# Side-chain changes at an antibody interface with an FeS cluster biogenesis domain-containing protein

The target was an FeS cluster biogenesis domain-containing protein, with the sequence: MRLKERELITVYLKKHLVTENSDGDETIIYSDKSVELKMNVQNAGGTVNAQIYGMRLPYIKACKYQGLVIKEGENELDGLCVFVESEDRPDYHIQSIQTFSTHLNIMIERL

The starting antibody Fv was: VH: EVQLVESGGGLVQPGGSLRLSCAASGYNSDNYTNHWVRQAPGKGLEWVGYNNAYFGSTNYNEKFKGRFTISSDKSKNTAYLQMNSLRAEDTAVYYCSRFDFEEADEYWGQGTLVTVSS VL: DIQMTQSPSSLSASVGDRVTITCRASQAIDDDLAWYQQKPGKAPKLLIYSADELETGVPSRFSGSGSGTDFTLTISSLQPEDFATYYCQEYETDTLTFGQGTKVEIK

Structure prediction before any mutation:
């Protein structure tokens, strides 16, 4: 089944890169290249999400994505520009991906 | 034009096994989810399970887990339903369907009858 | 697992009548609800997805509404070719549960 087109917003995916800062600690930076995607983006709610995320829940968005660019096990930690411009630093990153028969459920967390 | 054709149905004894096939034609992608749905005579639709080789995902109706296995062969553009330890209540028409993740299109076959009887 | 309960189990109506079929989920499923039509000896055909979105090629006399737990399929002016059994299906969870079906008979 198709997702409702009128409920989709445009977001921009940026691949993450693991690098080291001057202190030798691993940090995450994001590619300058972006991929335009359409997603349903909603506030995360419900008892299960509250148990999983606890105090972080206000910073979590629940997304539905129907497409092939994002894949479970490959795009975790990638950045998303959701409420910022495609040229900006991502305002969210992918926290988890769950694959269903017709779409992906993607939980994203505010950076 | 996408067409799905189920085959492999027939009469089988209780405790037996049967493998159903769902061959697709007019379809050039492996970006799809294959479902199996069954319908006992005079009864409603019952989802059996799905497989998606692109995402590496498979799920089953708990009722059939352990007895039924869904798989696919990309080179033959064919999905399979392996049914083991069959019982009389497994008598049904078995449909395959496909959901294309990229086009968001849904396709159905015409079904194949499985009869489990002594 | 989610249970999907349709009402009525069957109905009879005349050509031109407005027909309403309901589907109730045992827990909230947002709008992840599909309606299928099945004619005897044929595979199911998708009519409505996301509770209220009409599938390509489906006549505009079909419409869907609802969210959460209570959903409705409406046929605004019943036609002879609408004789069929109708099923709802949830796809909010990865169990993809069908309702038990509603048989629509033309008087």
């Amino acid at each position: 089944m198709r997702l409702k087109e009128r409920e989709l917003i445009t977001v921009y995916l940026k691949k993450h890169l693991v690098t080291e800062n001057s202190d030798g600690d691993e940090t995450i930076i994001y590619s300058d290249k972006s991929v335009e995607l359409k997603m349903n983006v909603q506030n995360a709610g419900g008892t299960v999400n509250a148990q999983i995320y606890g105090m972080r829940l206000p910073y979590i968005k629940a997304c539905k994505y129907q497409g092939l660019v994002i894949k479970e096990g490959e795009n975790e930690l990638d950045g998303l520009c959701v409420f910022v411009e495609s040229e900006d630093r991502p305002d969210y990153h992918i926290q988890s991906i769950q694959t269903f028969s017709t779409h992906l459920n993607i939980m994203i967390e505010r950076l | 034009e996408v067409q799905l054709v189920e085959s492999g149905g027939g009469l089988v004894q209780p405790g037996g096994s049967l493998r159903l096939s769902c061959a697709a034609s007019g379809y050039n992608s492996d970006n799809y989810t294959n479902h199996w749905v069954r319908q006992a005579p005079g009864k409603g639709l019952e989802w059996v399970g799905y497989n998606n080789a692109y995402f590496g995902s498979t799920n089953y109706n708990e009722k059939f887990k352990g007895r039924f296995t869904i798989s696919s062969d990309k080179s033959k553009n064919t999905a399979y339903l392996q049914m083991n330890s069959l019982r009389a209540e497994d008598t049904a028409v078995y449909y395959c369907s496909r959901f294309d993740f990229e086009e968001a299109d849904e396709y159905w076959g015409q079904g194949t009858l499985v009869t489990v009887s002594s | 697992d989610i249970q999907m309960t349709q009402s009525p189990s069957s109905l009879s109506a005349s050509v031109g009548d407005r027909v309403t079929i309901t589907c109730r989920a045992s827990q909230a499923i947002d709008d992840d609800l599909a309606w299928y039509q099945q004619k005897p000896g044929k595979a199911p055909k998708l009519l409505i997805y996301s509770a209220d979105e009409l599938e390509t090629g489906v006549p505009s006399r079909f419409s869907g509404s609802g969210s959460g737990t209570d959903f409705t399929l409406t046929i605004s002016s019943l036609q002879p070719e609408d004789f069929a059994t109708y099923y709802c299906q949830e796809y909010e969870t990865d169990t993809l549960t069908f309702g038990q079906g509603t048989k629509v008979e033309i008087k």

All structures and effects on binding described here were computed predictions, and none was measured.

## Heavy-chain contacts around target Leu68 and Ser101

The first mutant combined HC Asn31Tyr and HC Thr33Ser (HC and LC mark the sequentially numbered heavy and light chains; unmarked residues are the target's). HC Asn31 lay against Leu68, while HC Thr33 touched Ser101 and hydrogen-bonded to its backbone. Judged against the parent, meaning the best design so far, the predicted hold was looser. Both new residues kept these contacts, and although packing shifted around Met1, Arg2 and His103, neither change could be singled out.

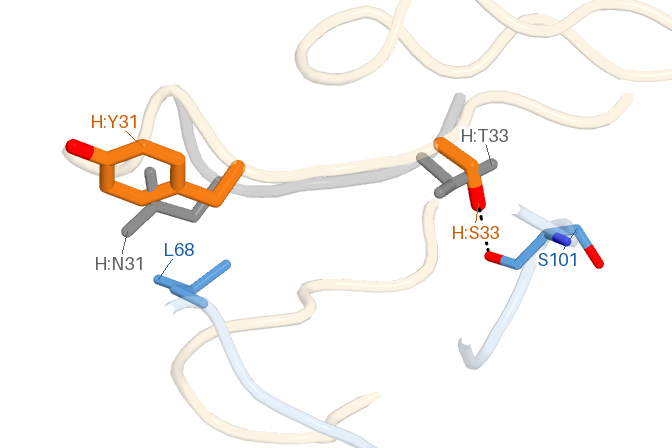
HC Thr33Ser and HC Asn31Tyr beside Leu68 and Ser101, with old side chains gray, new ones orange and target residues blue. Here and below, any dashes link polar atoms that lie close in one sampled model; the text counts only contacts that most of the models share.

HC Tyr50Val and HC Phe101Asp replaced two rings, the first resting on Ser101 and the second on Leu68, Ser101, Thr102 and His103. With both made, the antibody was expected to bind far worse. It could not be placed on the target with confidence, perhaps because aromatic surface was lost while a charge entered a closely packed site.

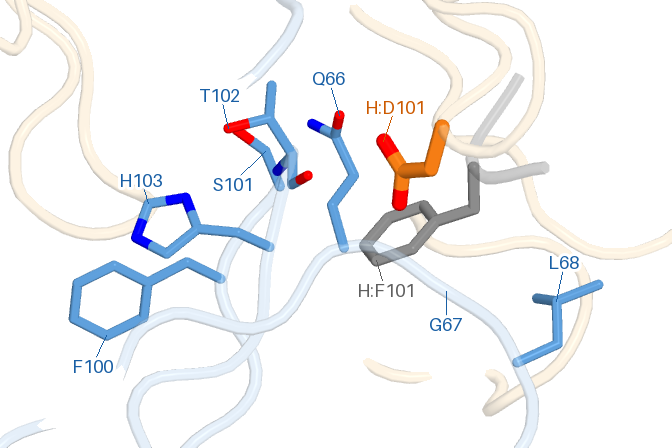
HC Phe101Asp laid onto the parent's pose, near Leu68, Ser101, Thr102 and His103.

HC Asn31Tyr was then tested alone at the Leu68 contact. The prediction placed it below the parent. The tyrosine still met Leu68, and the HC Ala104 backbone gained a hydrogen bond to Arg2, so the contacts did not explain the decline.

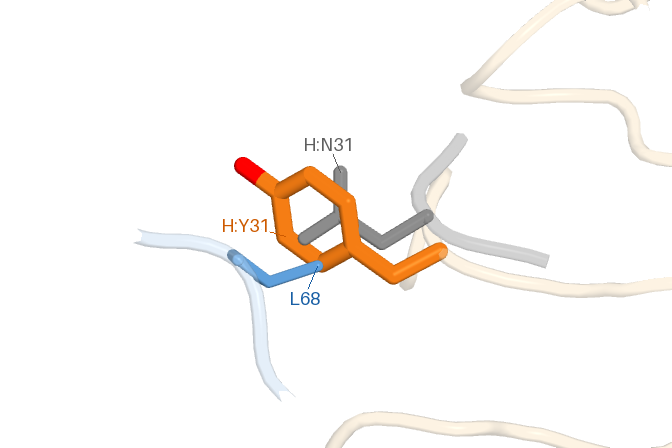
HC Asn31Tyr beside target Leu68.

HC Tyr54Val altered a residue that covered Leu68, hydrogen-bonded to the Leu68 backbone and used its own backbone to bond with Lys71. Predicted affinity fell sharply. Valine made no stable contact, suggesting that a short, branched side chain could not span the gap to this loop.

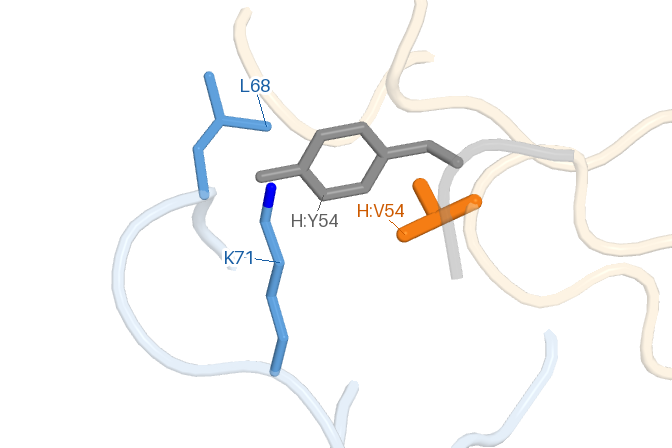
HC Tyr54Val with target Leu68 and Lys71.

The next mutant paired HC Phe55Met with HC Phe99Tyr. The first ring had touched Leu68, Lys71, Thr99 and Leu104, and the second Met1, Gln66 and Thr102. The pair amounted to a large loss for modelled binding. Methionine gave up Leu68, while tyrosine kept Met1, left Gln66 and Thr102, and hydrogen-bonded to the Arg2 backbone. The salt bridge from HC Asp105 to Arg2 also disappeared, and these losses apparently outweighed new contacts elsewhere.

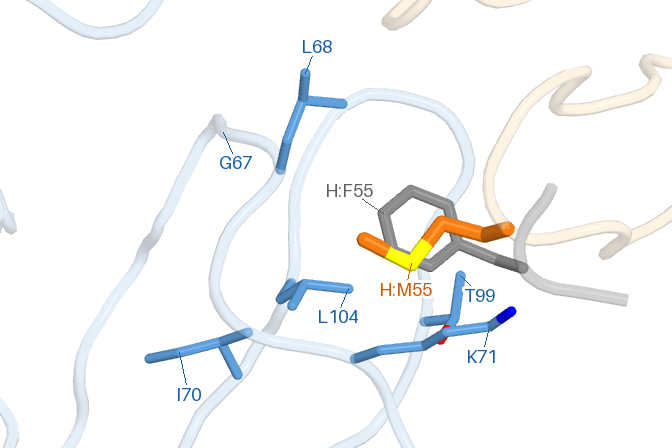
HC Phe55Met among target Leu68, Lys71, Thr99 and Leu104.

HC Phe99Asn exchanged the ring against Met1, Gln66 and Thr102 for a small amide. Compared with the parent, the computed grip was weaker. Asparagine only grazed Met1, Ser101 and Thr102, and the HC Asp105 salt bridge was again lost. The site probably needed more nonpolar bulk.

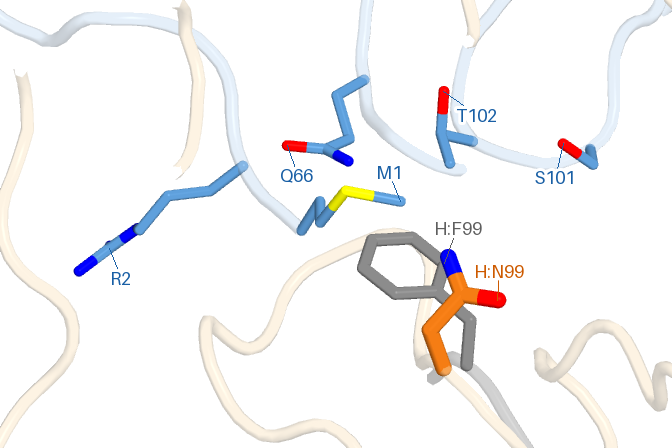
HC Phe99Asn near target Met1, Gln66, Ser101 and Thr102.

HC Phe101Tyr added a hydroxyl to the ring touching Leu68 and Ser101 through His103. This mutant was predicted to bind worse. Tyrosine hydrogen-bonded to the backbones of Phe100, His103 and Leu104 but no longer touched Leu68. The new bonds may not have repaid the lost packing and the cost of stripping water from the hydroxyl.

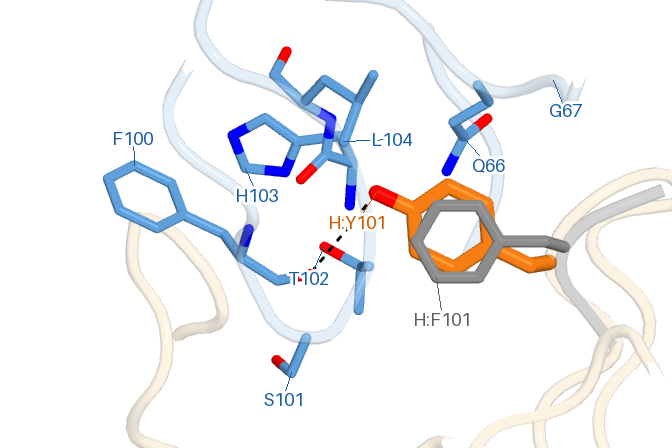
HC Phe101Tyr beside the target segment from Phe100 to Leu104.

## The target's N-terminus, Lys64 and Leu68

LC Asp52Asn and LC Glu92Arg changed two acids, the first salt-bridged to Lys4 and Arg6 and the second to Lys64. The calculation ranked this mutant far below the parent. No reliable binding arrangement emerged. Neutralizing one charge and reversing another plausibly spoiled the match to this basic surface.

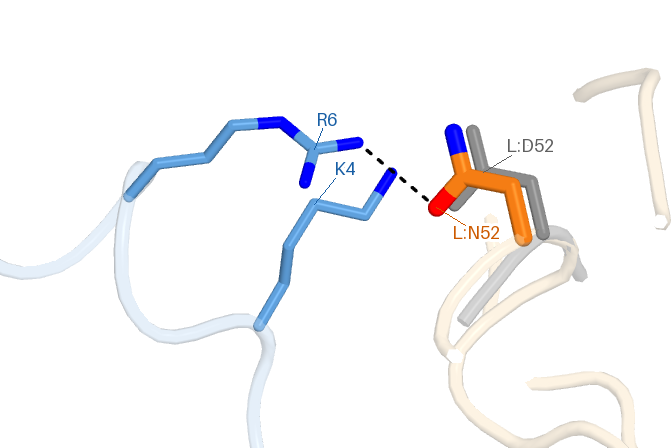
LC Asp52Asn with target Lys4 and Arg6.

HC Glu102Arg, at a contact with Leu68, came with LC Leu96Gly, at a residue that just brushed Ser101. Together they made little difference to predicted binding, and the parent was retained. Arginine still lay against Leu68, whereas glycine had no lasting contact. Glutamate and arginine both have a nonpolar stem, which may have mattered more here than charge.

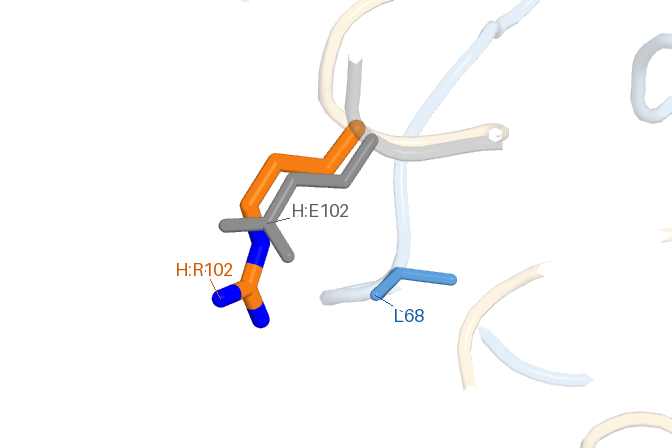
HC Glu102Arg beside target Leu68.

HC Ala104Leu and LC Asp32Leu followed, replacing an alanine against Arg2 and an aspartate salt-bridged to Lys64. Predicted affinity rose, and this mutant became the parent. HC Leu104 reached both Arg2 and Gln66, with its backbone hydrogen-bonded to Arg2, while LC Leu32 settled against Leu3 and Lys64. LC Ser50 and LC Tyr91 gained bonds to the target backbone. Broader nonpolar packing probably outweighed the lost salt bridge, particularly as LC Glu92 still paired with Lys64, but neither leucine was tested alone.

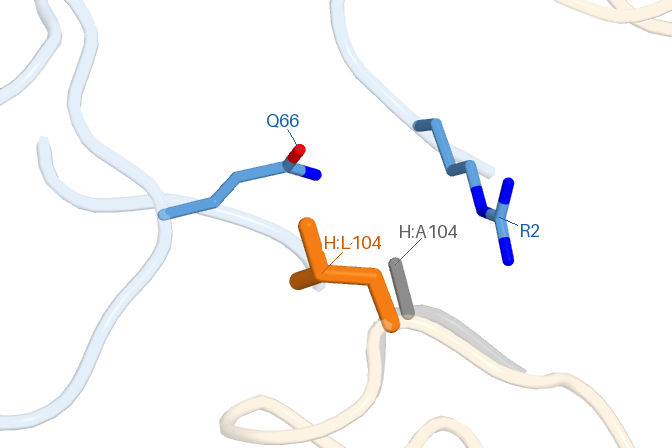
HC Ala104Leu with target Arg2 and Gln66.

## The Ser101 loop and its neighbours

HC Thr33Asn and HC Glu102Val were made in the new parent, at contacts with Ser101 and Leu68 respectively. The modelled hold was much looser. Asparagine kept the hydrogen bond to the Ser101 backbone but lost the accompanying packing, while valine still touched Leu68. A poorer fit at Ser101 may have contributed, although so small a difference hardly explained the size of the effect.

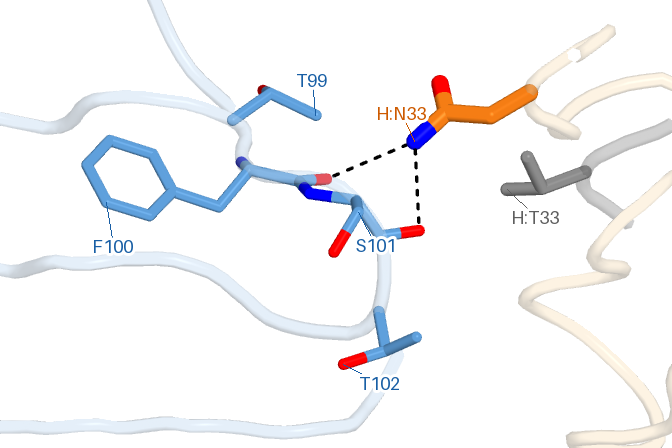
HC Thr33Asn beside the target segment from Thr99 to Thr102.

HC Tyr50Leu and LC Glu92Val replaced a ring on Ser101 and the acid that lay along Lys64 and paired with its charge. With these changes, binding was expected to be far worse. Leucine retained Ser101, but valine merely skimmed Phe100 and His103. Ser101 lost its contacts with HC Thr33 and bonded to LC Thr93. Either this rearrangement or the missing salt bridge could have been responsible.

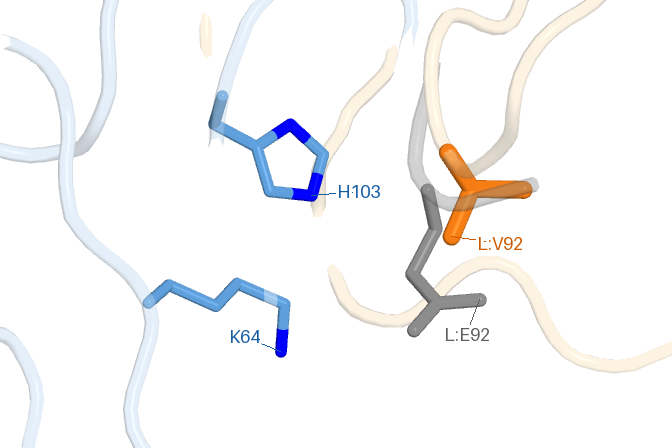
LC Glu92Val with target Lys64 and His103.

HC Phe99Tyr was next combined with LC Tyr91Asp. Both original rings touched Met1 and Thr102, and LC Tyr91 also contacted Arg2 and bonded to its backbone. The prediction put the pair below the parent. HC Tyr99 kept its partners, while LC Asp91 hydrogen-bonded to the Met1 backbone and Thr102 but left Arg2. HC Leu104 lost Gln66 and LC Leu32 lost Leu3, suggesting that the new polar bonds were a poor trade for the earlier packing.

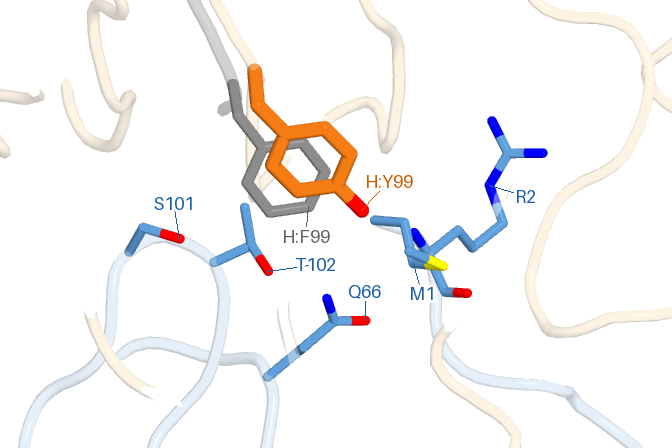
HC Phe99Tyr near target Met1, Arg2 and Thr102.

HC Thr33Ser, now on its own, removed a methyl group from the residue that touched Ser101 and bonded to its backbone. This was a gain for predicted binding, and the change was carried forward. Serine preserved both interactions, so the contacts offered no clear cause. It may have placed its hydroxyl with less crowding.

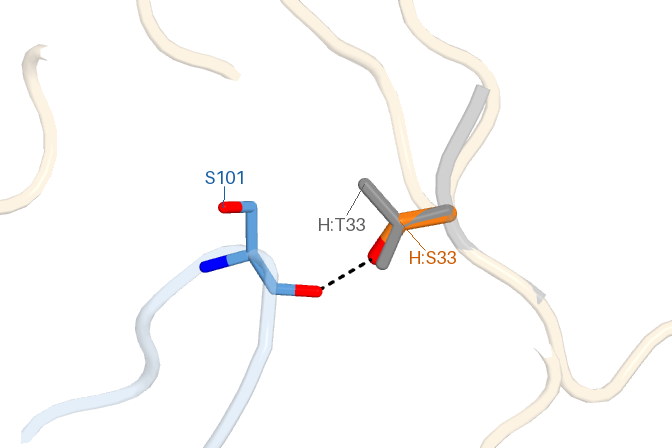
HC Thr33Ser beside target Ser101.

## Contacts along target Met1 to Lys4

LC Tyr49Leu changed a framework residue lying against Arg2. Relative to the latest parent, the predicted hold was weaker. Leucine still touched Arg2, but HC Leu104 switched from Arg2 to Met1 and HC Phe99 did the reverse. The flat tyrosine ring may have helped to seat the target's N-terminus.

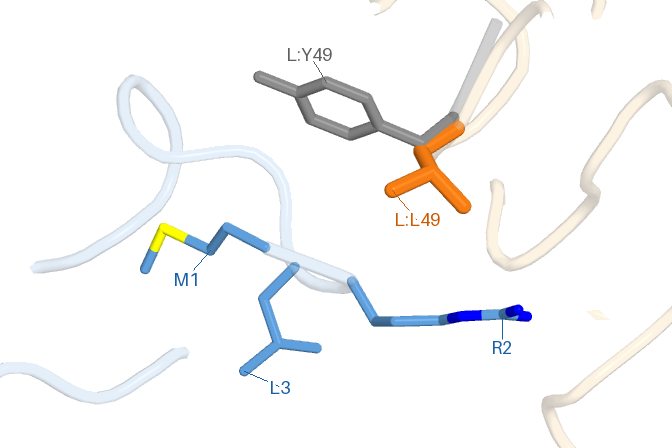
LC Tyr49Leu with target Met1, Arg2 and Leu3.

HC Asn31Ile, at the Leu68 contact, was paired with LC Ser50Met, where serine touched Lys4 and hydrogen-bonded to the Arg2 and Lys4 backbones. The mutant was computed to bind worse. Isoleucine kept Leu68, although HC Tyr54 and HC Phe101 both lost it. Methionine lay against Leu3 and Lys4 and retained a bond through its own backbone, but could not replace those of the serine hydroxyl. Either disturbance could have accounted for the result.

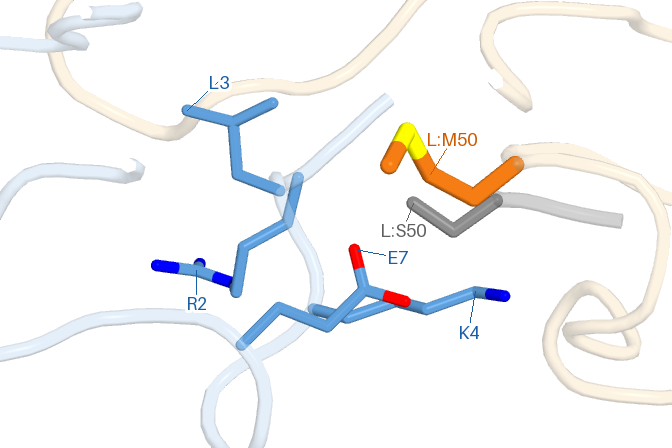
LC Ser50Met near target Arg2, Leu3, Lys4 and Glu7.

HC Phe99Val put a small hydrophobic residue in place of the ring on Met1 and Thr102. Modelling ranked it below the parent. Valine scarcely reached Met1, and HC Ser33 lost its packing with Ser101. Taken with the asparagine mutant, this suggested that the position needed reach as well as nonpolar character.

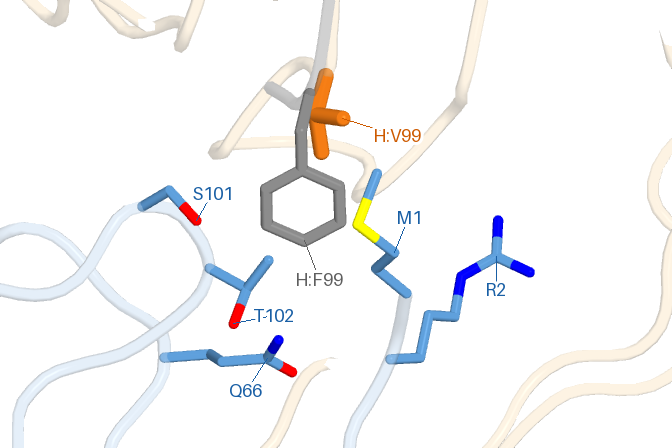
HC Phe99Val near target Met1, Ser101 and Thr102.

## The interface as a whole

The best design carried HC Thr33Ser, HC Ala104Leu and LC Asp32Leu. Its interface was modelled with confidence, and it was predicted to bind far better than the starting antibody.

Its sequence was: VH: EVQLVESGGGLVQPGGSLRLSCAASGYNSDNYSNHWVRQAPGKGLEWVGYNNAYFGSTNYNEKFKGRFTISSDKSKNTAYLQMNSLRAEDTAVYYCSRFDFEELDEYWGQGTLVTVSS VL: DIQMTQSPSSLSASVGDRVTITCRASQAIDDLLAWYQQKPGKAPKLLIYSADELETGVPSRFSGSGSGTDFTLTISSLQPEDFATYYCQEYETDTLTFGQGTKVEIK

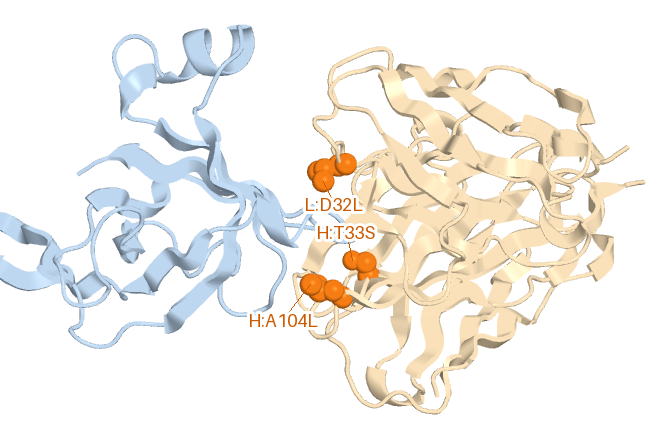
The final complex, with the target pale blue, the binder pale orange and side chains that differ from the start shown as orange spheres.

The predictions favored an aromatic core against Met1 and the Leu68 and Ser101 loops. Single changes supported tyrosine at HC 54 and phenylalanine at HC 99 and HC 101, along with tyrosine at LC 49 beside Arg2. The case for HC Tyr50, HC Phe55 and LC Tyr91 rested only on paired changes. Small hydroxyl residues suited the target's backbone, at HC 33 and probably LC 50, while leucines at HC 104 and LC 32 were favored together for packing around Arg2, Leu3, Lys64 and Gln66. Acids at LC 52 and LC 92 appeared to complement Lys4, Arg6 and Lys64, again on paired evidence.

The predictions disfavored shrinking the core rings, adding a hydroxyl at HC 101, placing a bulky residue at HC 31 and removing those two acids together. Extra hydrogen bonds generally did not improve predicted binding when they came at the expense of existing packing.